# Antibody variants against ADP-ribose pyrophosphatase

A glutamate on a helix of ADP-ribose pyrophosphatase lies at the centre of this site, where two heavy-chain loops of an antibody Fv meet it. Around it, the target presents both nonpolar and charged side chains. All structures and binding effects here are computed, and none is measured.

Target sequence: MIYDDDQEICNGEVCFVLIKRKNEPYKDFWALPGGFVEYGETVEAAASREAKEETGLEIDLKDLIGVYSNPERDPRGHTVSVVFLAHKSSGKLTADTDAEDAQYFSIPEMLELDLAFDHRQIIEEGLKIFNKYNE

Starting design: VH: EVQLVQSGAEVKKPGASVKVSCKASGYTFMTHMIHWVRQAPGQGLEWIGGIYPSSGYTFYRRKFQGRVTMTADTSTSTVYMELSSLRSEDTAVYYCARFPQNWFYFLYWGQGTLVTVSS VL: DVQVTQSPSSLSASVGDRVTITCRSSESLLWVDGKNLLSWYLHKPGKAPQLLIYEHSYRASGVPDRFSGSGSGTDFTLTISSLQPEDFATYYCQQSANVQYTFGQGTKVEIK

The two are predicted to dock like this:
């Protein structure tokens, strides 16, 4: 869950990065950036690598939001997600070839979207952590 | 069918508070923001703020920060907007409104609630 | 904050006239995906506002073809090709590119 607070990008507000899914399941839904951990890789390293691959952004991991392990959360199979709160440190937002689009959203805009998988729950819980971290 | 039904007209004195309700139906209440927009006589439309019912997250126009409080009652699918320290310029019709899924424009509107502030 | 300014503030017209209303933004409303986040509303006394145009040029469901929107970036236009009796109302533009959502001051269209 990547946030940016650049004045020019977010109009003096904080905003978050979402990826519009290109393929089923949840085609055309918005999702948090991420991907699978590779063999021999830590979850922290995977999060940073996937952020760069999917969004073009370098990130600074701030906190663990949680571990999401409901067996039915992903219709493709039994997946476990480890989700971090991260701040954009550098780079320009670009979608890779696996995503239809990548965009910044304010908090109220992000909450209005069709969100894939269990990402609405993840975002709601992550916003609680974000609010505490920045107070 | 999405419906937003508001409470009746109010008359208040300067310095009082008013609490307007907006009862929602025909959609998943918890996962859509309800916004408030007002129009004072002879004036244009003015956005006040919004609330996300699931978490109680609120976002207010800076002008109203400190005077407005929005709450949601998930058991009745009702949002409340409370405006405090009322002045004559707060006399307006107050609307609740909602965006459609994935979009950021006001498609669904309540019928409006006239709030009159007079000494 | 992003300011949106309408012109004219009011106009008088007859049934069948072509009416043009402009909306100018203090900042670009062009989003990173190429969409212009500007909407147009119609408002009559005693009734709720009605969405006419979203994303600068798309008509909302049930809105007659005589309403059209155009423009890009900071300059936008609502056009009513042939004014009808039910079109006498106040029209507002609204930006949603910045989360401090703002409306134009309104354009009152009156019968001549």
């Amino acid at each position: 869950m990547i946030y940016d607070d650049d004045q020019e990008i977010c109009n003096g507000e904080v905003c978050f990065v979402l990826i519009k899914r290109k393929n089923e399941p949840y085609k055309d839904f918005w999702a948090l950036p991420g991907g699978f951990v590779e063999y021999g890789e830590t979850v922290e390293a995977a999060a940073s690598r996937e952020a760069k691959e999917e969004t073009g952004l370098e990130i600074d991991l701030k906190d663990l939001i949680g571990v999401y392990s409901n067996p039915e959360r992903d219709p493709r199979g039994h997946t476990v997600s480890v989700v971090f709160l991260a701040h954009k440190s550098s780079g320009k937002l670009t979608a890779d070839t696996d995503a239809e689009d990548a965009q910044y959203f304010s908090i109220p805009e992000m909450l209005e979207l069709d969100l894939a998988f269990d990402h609405r729950q993840i975002i709601e819980e992550g916003l609680k952590i974000f609010n505490k971290y920045n107070e | 069918e999405v419906q937003l039904v508001q409470s009746g007209a109010e008359v208040k004195k300067p310095g009082a508070s008013v609490k307007v309700s907006c009862k929602a139906s025909g959609y998943t209440f918890m996962t859509h923001m309800i916004h408030w927009v007002r129009q004072a006589p002879g004036q244009g439309l003015e956005w006040i703020g919004g609330i996300y019912p699931s978490s109680g997250y609120t976002f207010y126009r800076r002008k109203f920060q400190g005077r407005v409080t929005m709450t949601a009652d998930t058991s009745t699918s009702t949002v409340y907007m409370e405006l405090s320290s009322l002045r004559s310029e707060d006399t307006a019709v107050y609307y609740c409104a909602r965006f459609p899924q994935n979009w950021f424009y006001f498609l669904y509107w309540g019928q409006g609630t006239l709030v009159t502030v007079s000494s | 904050d992003v300011q949106v300014t309408q012109s004219p503030s009011s106009l008088s017209a007859s049934v069948g006239d072509r009416v043009t209303i402009t909306c100018r933004s203090s900042e670009s409303l062009l989003w990173v995906d190429g969409k212009n986040l500007l909407s147009w509303y119609l408002h009559k006394p005693g009734k709720a506002p009605q969405l006419l145009i979203y994303e600068h040029s798309y008509r909302a469901s049930g809105v007659p073809d005589r309403f059209s929107g155009s423009g890009s970036g900071t300059d936008f236009t609502l056009t009513i090709s042939s004014l009808q009796p039910e079109d006498f109302a106040t029209y507002y533009c609204q930006q949603s590119a910045n989360v401090q959502y703002t409306f134009g001051q309104g354009t009152k269209v009156e019968i001549k």

Numbering is sequential along each chain and follows no antibody scheme. Each trial is compared with the working design, the best variant up to that point.

## Heavy-chain Ser55→Ile

Heavy-chain Ser55→Ile, in CDR-H2, is predicted to be very helpful. The serine has no steady contact with the target, whereas isoleucine rests against target Glu124, Leu127 and Lys128. The gain probably comes from covering the leucine and the hydrocarbon stems of its two charged neighbours. Among other shifts, heavy-chain Tyr57 reaches target Leu111, and heavy-chain His32 loses a hydrogen bond to target Glu112. The swap enters the working design.

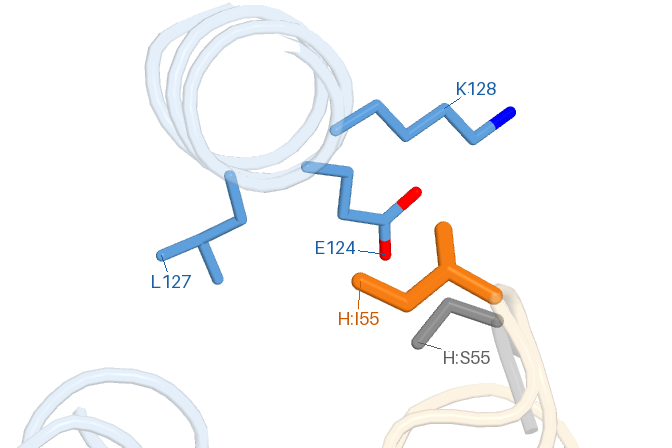
Heavy-chain Ser55→Ile, with the old side chain in gray, the new one in orange, and target Glu124, Leu127 and Lys128 in blue. In every panel, a dashed line is a polar contact in that particular model; some don't hold up in repeat predictions, and the text doesn't count them.

## Heavy-chain Asn102→Thr

The predicted effect of heavy-chain Asn102→Thr, in CDR-H3, is negative. Asparagine forms a backbone-to-backbone hydrogen bond with target Glu112 and also bonds to the backbone and side chain of target Asp114. Threonine still lies against target Leu113 and Asp114 but makes none of these bonds. Its branch close to the main chain may disfavor the loop shape needed for backbone pairing. Asn102 stays.

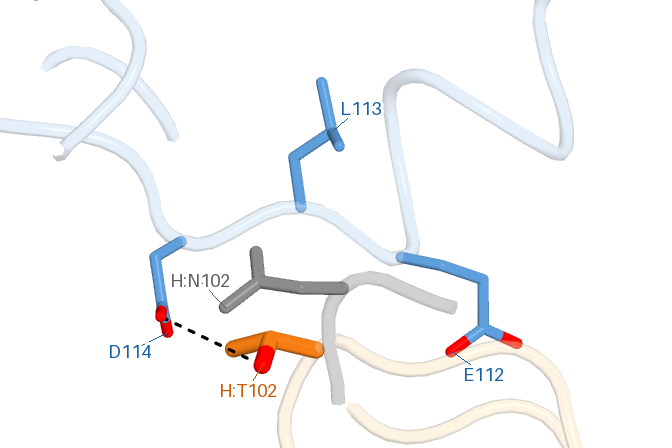
Heavy-chain Asn102→Thr beside target Glu112, Leu113 and Asp114.

## Light-chain Trp31→Thr/Tyr101→Glu

Together, light-chain Trp31→Thr/Tyr101→Glu are predicted to be harmful. In CDR-L1, the tryptophan leans on target Gln103 and hydrogen-bonds to it, while the much smaller threonine hardly reaches it. Position 101, in CDR-L3, has no lasting target contact with either side chain. Losing the indole is a plausible cause, but the new charge near an acidic surface could also matter, and the trial cannot separate them. Neither swap is kept.

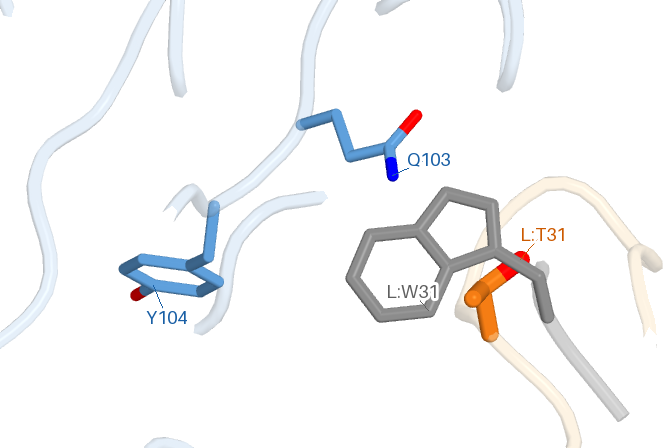
Light-chain Trp31→Thr with target Gln103 and Tyr104.

## Heavy-chain His32→Gln

Heavy-chain His32→Gln is predicted to be harmless. Both versions of this CDR-H1 residue only graze target Glu112, so exchanging one polar side chain for another appears to disturb little. With nothing gained, the working design retains histidine.

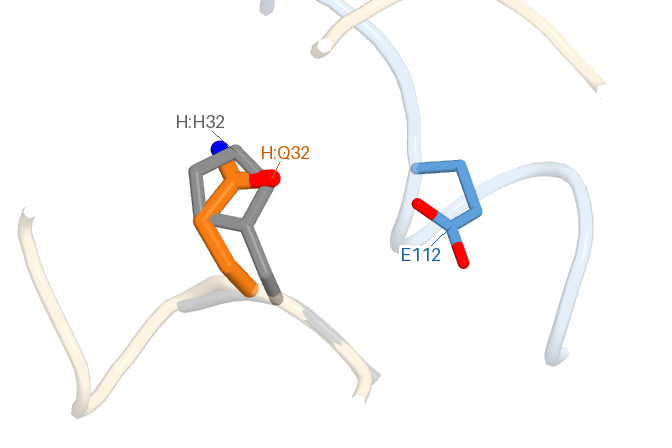
Heavy-chain His32→Gln next to target Glu112.

## Heavy-chain Ile55→Gln

For heavy-chain Ile55→Gln, the predicted effect is strongly negative. Glutamine stays against target Glu124 and hydrogen-bonds to Lys128, but gives up isoleucine's packing against Leu127 and Lys128. Heavy-chain Tyr57 also shifts, leaving target Ile107, Pro108 and Leu111 for Leu127 and the backbone of Glu124. New hydrogen bonds seem a poor exchange for the original nonpolar fit, and Ile55 remains.

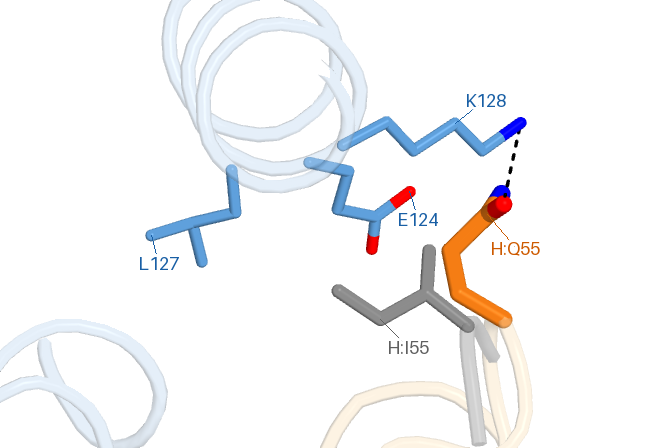
Heavy-chain Ile55→Gln with target Glu124, Leu127 and Lys128.

## Heavy-chain Ile55→Lys

Heavy-chain Ile55→Lys is predicted to be very harmful. The variant cannot be placed reliably on the target, so its contacts are unknown. A flexible, positively charged side chain would plausibly cover target Leu127 less well than isoleucine and could repel target Lys128. The swap is dropped.

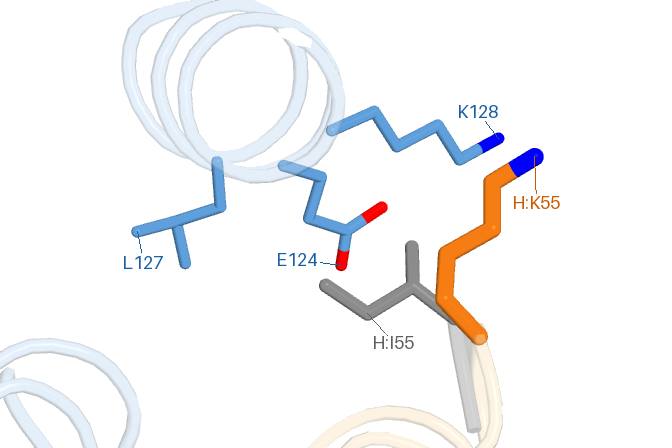
Heavy-chain Ile55→Lys, laid onto the earlier design's pose, with target Glu124, Leu127 and Lys128.

## Heavy-chain Tyr52→Asn

Heavy-chain Tyr52→Asn, in CDR-H2, has a large negative predicted effect. The tyrosine lies against target Leu111 and Glu124 while hydrogen-bonding to Arg120 and Glu124. No dependable binding arrangement emerges with asparagine, which is probably too short to supply both the ring's surface and the hydroxyl's reach. Tyr52 is retained.

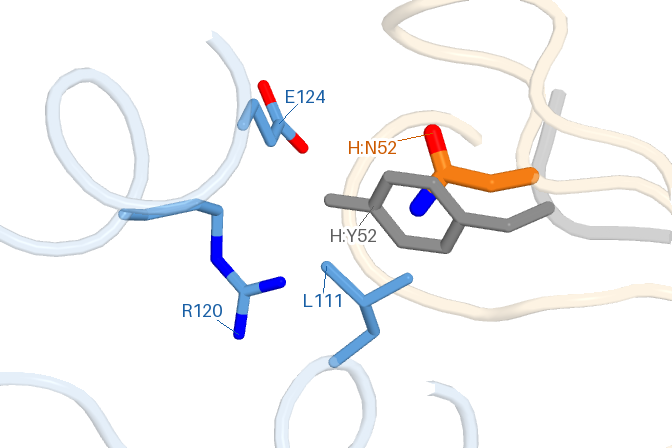
Heavy-chain Tyr52→Asn near target Leu111, Arg120 and Glu124.

## Light-chain Val32→Leu

The predicted effect of light-chain Val32→Leu is neutral. Either side chain at this CDR-L1 position touches target Gln103, and the extra carbon of leucine finds no new partner. The working design keeps valine.

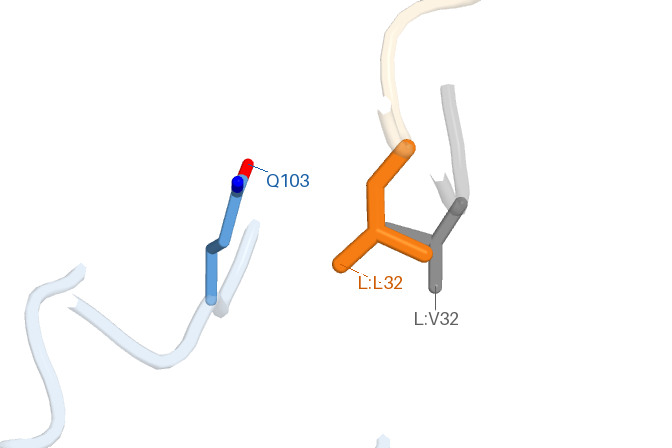
Light-chain Val32→Leu beside target Gln103.

## Heavy-chain Tyr52→Leu

Heavy-chain Tyr52→Leu is predicted to be severely harmful. The modelled complex is too uncertain to assign contacts to the leucine. It is nonpolar, but its side chain cannot reproduce tyrosine's hydrogen bonds to target Arg120 and Glu124, which suggests that hydrophobicity alone is insufficient here. The swap is not carried forward.

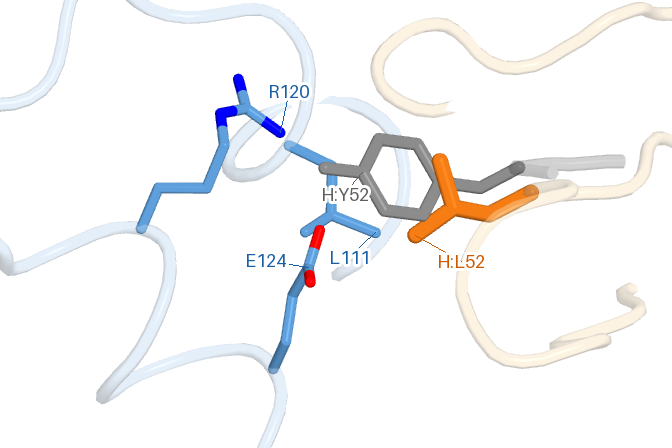
Heavy-chain Tyr52→Leu with target Leu111, Arg120 and Glu124.

## Heavy-chain Tyr57→Phe

In CDR-H2, heavy-chain Tyr57→Phe is predicted to be harmless. Both rings cover target Ile107, Pro108 and Leu111, so the hydroxyl appears dispensable on this nonpolar patch. Hydrogen bonds from heavy-chain Asn102 to the target Asp114 side chain and from light-chain Trp31 to target Gln103 disappear without evident cost. Tyrosine stays in place.

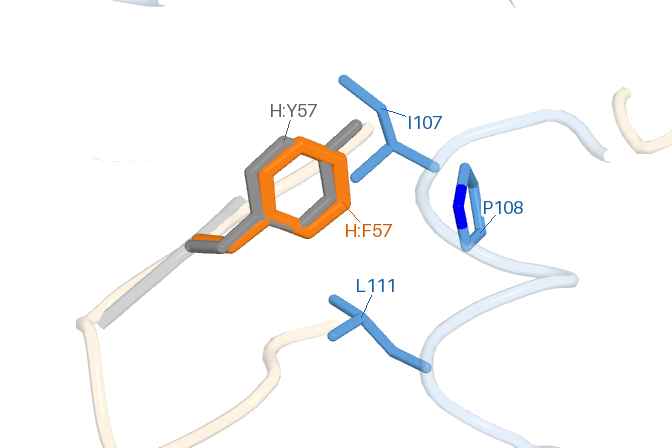
Heavy-chain Tyr57→Phe with target Ile107, Pro108 and Leu111.

## Heavy-chain Phe104→Arg

Heavy-chain Phe104→Arg, in CDR-H3, has a negligible predicted effect. Phenylalanine sits against target Glu109 and Glu112, whereas arginine contacts Glu109 alone and forms a salt bridge with it. Meanwhile, heavy-chain Gln101 loses its bond to the backbone of target Leu113, and light-chain Trp31 parts from target Gln103. The charge pair may simply offset these losses. Phe104 is kept.

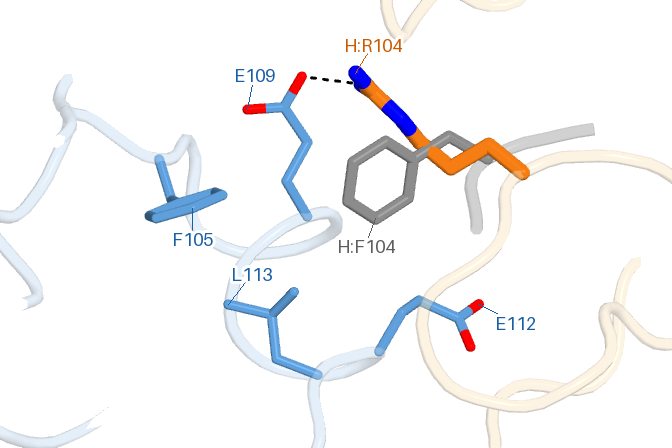
Heavy-chain Phe104→Arg among target Phe105, Glu109, Glu112 and Leu113.

## Heavy-chain Asn102→Gly/Phe104→Leu

The combination heavy-chain Asn102→Gly/Phe104→Leu is predicted to be harmless, with no net gain. Glycine preserves the backbone bond to target Glu112 but gives up asparagine's contacts with Leu113 and Asp114. Leucine touches target Glu112 and no longer reaches Glu109. The two swaps could each be neutral or could cancel, and the pair is not adopted.

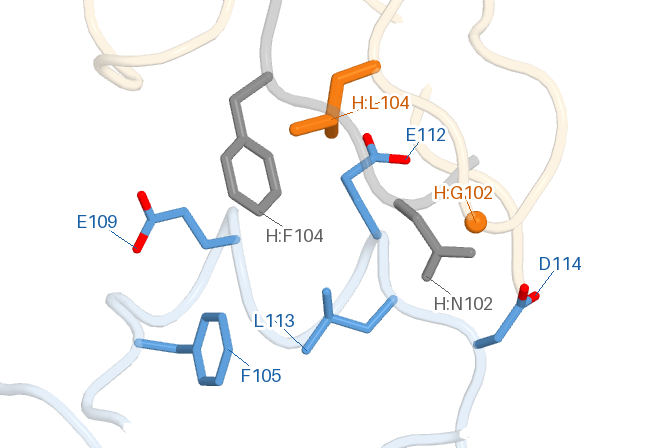
Heavy-chain Asn102→Gly/Phe104→Leu with target Phe105, Glu109, Glu112, Leu113 and Asp114.

## Light-chain Val99→Ile

For light-chain Val99→Ile, in CDR-L3, the predicted effect is neutral. Valine touches target Pro108, and isoleucine extends that contact to Glu13, Ser106 and Glu109, while light-chain Trp31 loses its hydrogen bond to target Gln103. The added partners are polar and may offer little to a larger hydrocarbon. Valine remains.

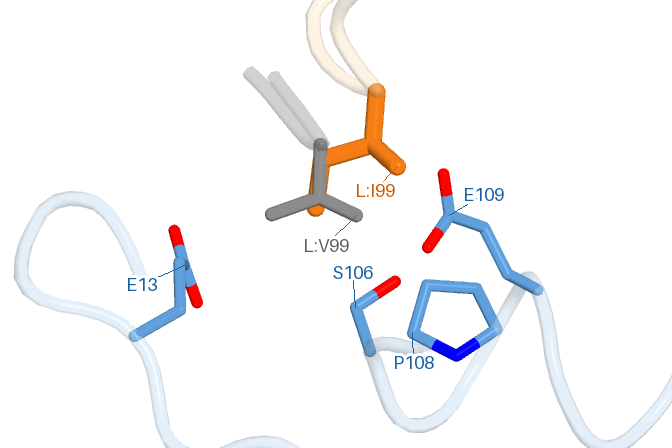
Light-chain Val99→Ile near target Glu13, Ser106, Pro108 and Glu109.

## Heavy-chain Asn102→Gly

On its own, heavy-chain Asn102→Gly is predicted to be helpful. Of asparagine's contacts, only the backbone bond to target Glu112 survives. Heavy-chain Gln101 also loses its bond to target Leu113, and light-chain Trp31 leaves target Gln103, so the contacts do not explain the gain. Glycine may let the loop make the backbone bond, which threonine lacks, with less strain. The result also suggests that Phe104→Leu cancels this benefit in the paired trial. Gly102 joins the working design.

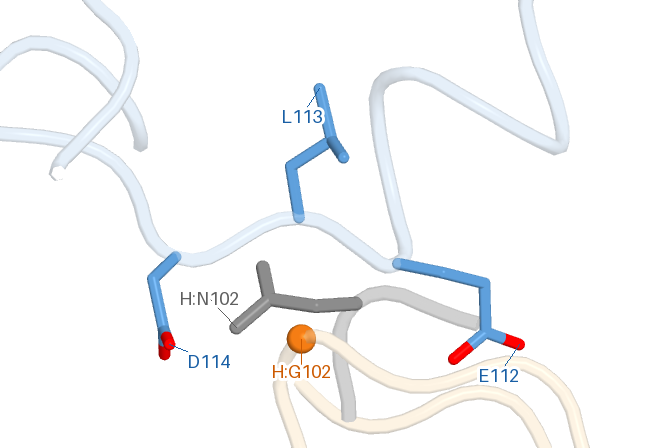
Heavy-chain Asn102→Gly beside target Glu112, Leu113 and Asp114.

## Heavy-chain Met33→Ile/Trp103→Lys

The predicted effect of heavy-chain Met33→Ile/Trp103→Lys is positive. In CDR-H1, isoleucine keeps methionine's contact with target Pro108 and adds one with Glu112. In CDR-H3, both tryptophan and lysine merely brush that glutamate. Closer packing at position 33 could be responsible, as could a positive charge near an acidic stretch of the target, but neither swap is tested alone. Both are carried forward.

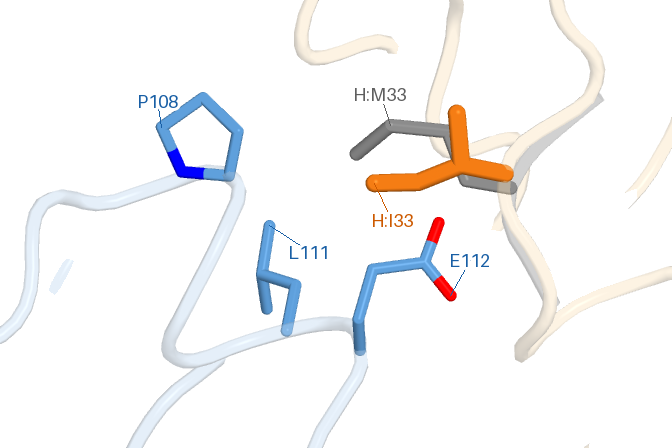
Heavy-chain Met33→Ile with target Pro108, Leu111 and Glu112.

## Heavy-chain Tyr52→Leu in the updated working design

Applied to the updated working design, heavy-chain Tyr52→Leu is predicted to be harmful, though less so than before. Here the contacts can be read: leucine still meets target Leu111 and Glu124, but the hydrogen bonds to Arg120 and Glu124 are gone. Heavy-chain Ile33 also loses touch with target Pro108. This supports the inference that position 52 needs polar bonding as well as packing, and tyrosine stays.

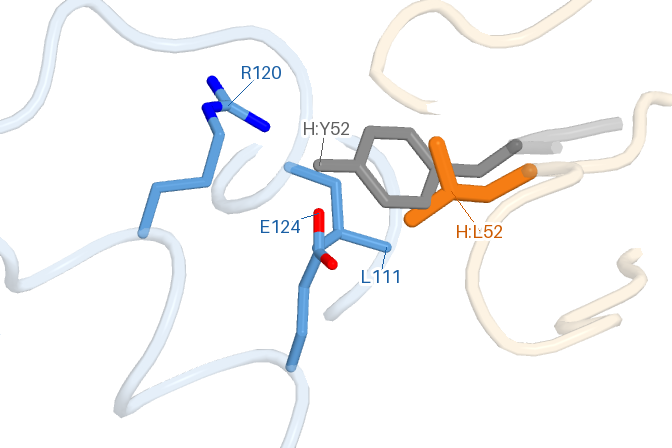
Heavy-chain Tyr52→Leu beside target Leu111, Arg120 and Glu124.

## Heavy-chain Met33→Ile/Ser55→Ile/Asn102→Gly/Trp103→Lys

The best design overall carries heavy-chain Met33→Ile/Ser55→Ile/Asn102→Gly/Trp103→Lys and an unchanged light chain. It is predicted to be far better than the starting design, and its interface is modelled with confidence.

Final design: VH: EVQLVQSGAEVKKPGASVKVSCKASGYTFMTHIIHWVRQAPGQGLEWIGGIYPSIGYTFYRRKFQGRVTMTADTSTSTVYMELSSLRSEDTAVYYCARFPQGKFYFLYWGQGTLVTVSS VL: DVQVTQSPSSLSASVGDRVTITCRSSESLLWVDGKNLLSWYLHKPGKAPQLLIYEHSYRASGVPDRFSGSGSGTDFTLTISSLQPEDFATYYCQQSANVQYTFGQGTKVEIK

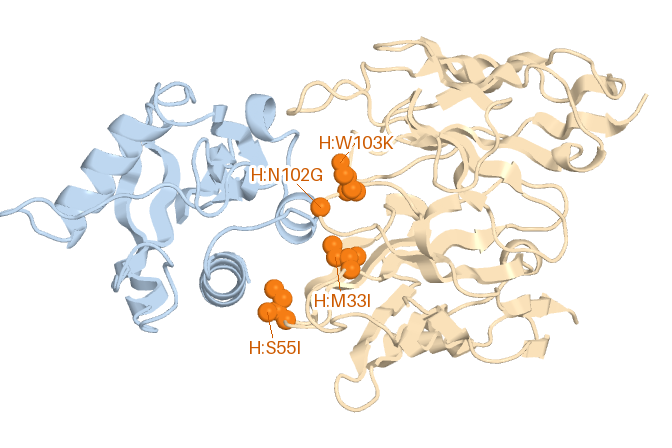
The whole final complex, with the target in pale blue, the binder in pale orange, and side chains that differ from the start as orange spheres.

## What the target wants from a binder

The predictions favor a CDR-H2 that covers the nonpolar parts of the target's helices. Heavy-chain position 55 does best with hydrophobic isoleucine against target Glu124, Leu127 and Lys128. Heavy-chain position 52 favors tyrosine, which both contacts target Leu111 and hydrogen-bonds to Arg120 and Glu124. At heavy-chain position 57, either tyrosine or phenylalanine serves over target Ile107, Pro108 and Leu111.

Target Glu112 is the other focus. In the final model it hydrogen-bonds to heavy-chain His35, pairs its backbone with heavy-chain Gly102, and is flanked by heavy-chain Ile33, Phe99 and Phe104. Glycine is the preferred residue of those tried at 102, while heavy-chain Ile33 and Lys103 are supported only as a pair.

The predictions argue against polar or charged residues at heavy-chain 55, asparagine or leucine at 52, threonine at 102, and the light-chain pair Trp31→Thr/Tyr101→Glu. A salt bridge from heavy-chain 104 or extra bulk at light-chain 32 or 99 is tolerated, but brings no expected gain in binding.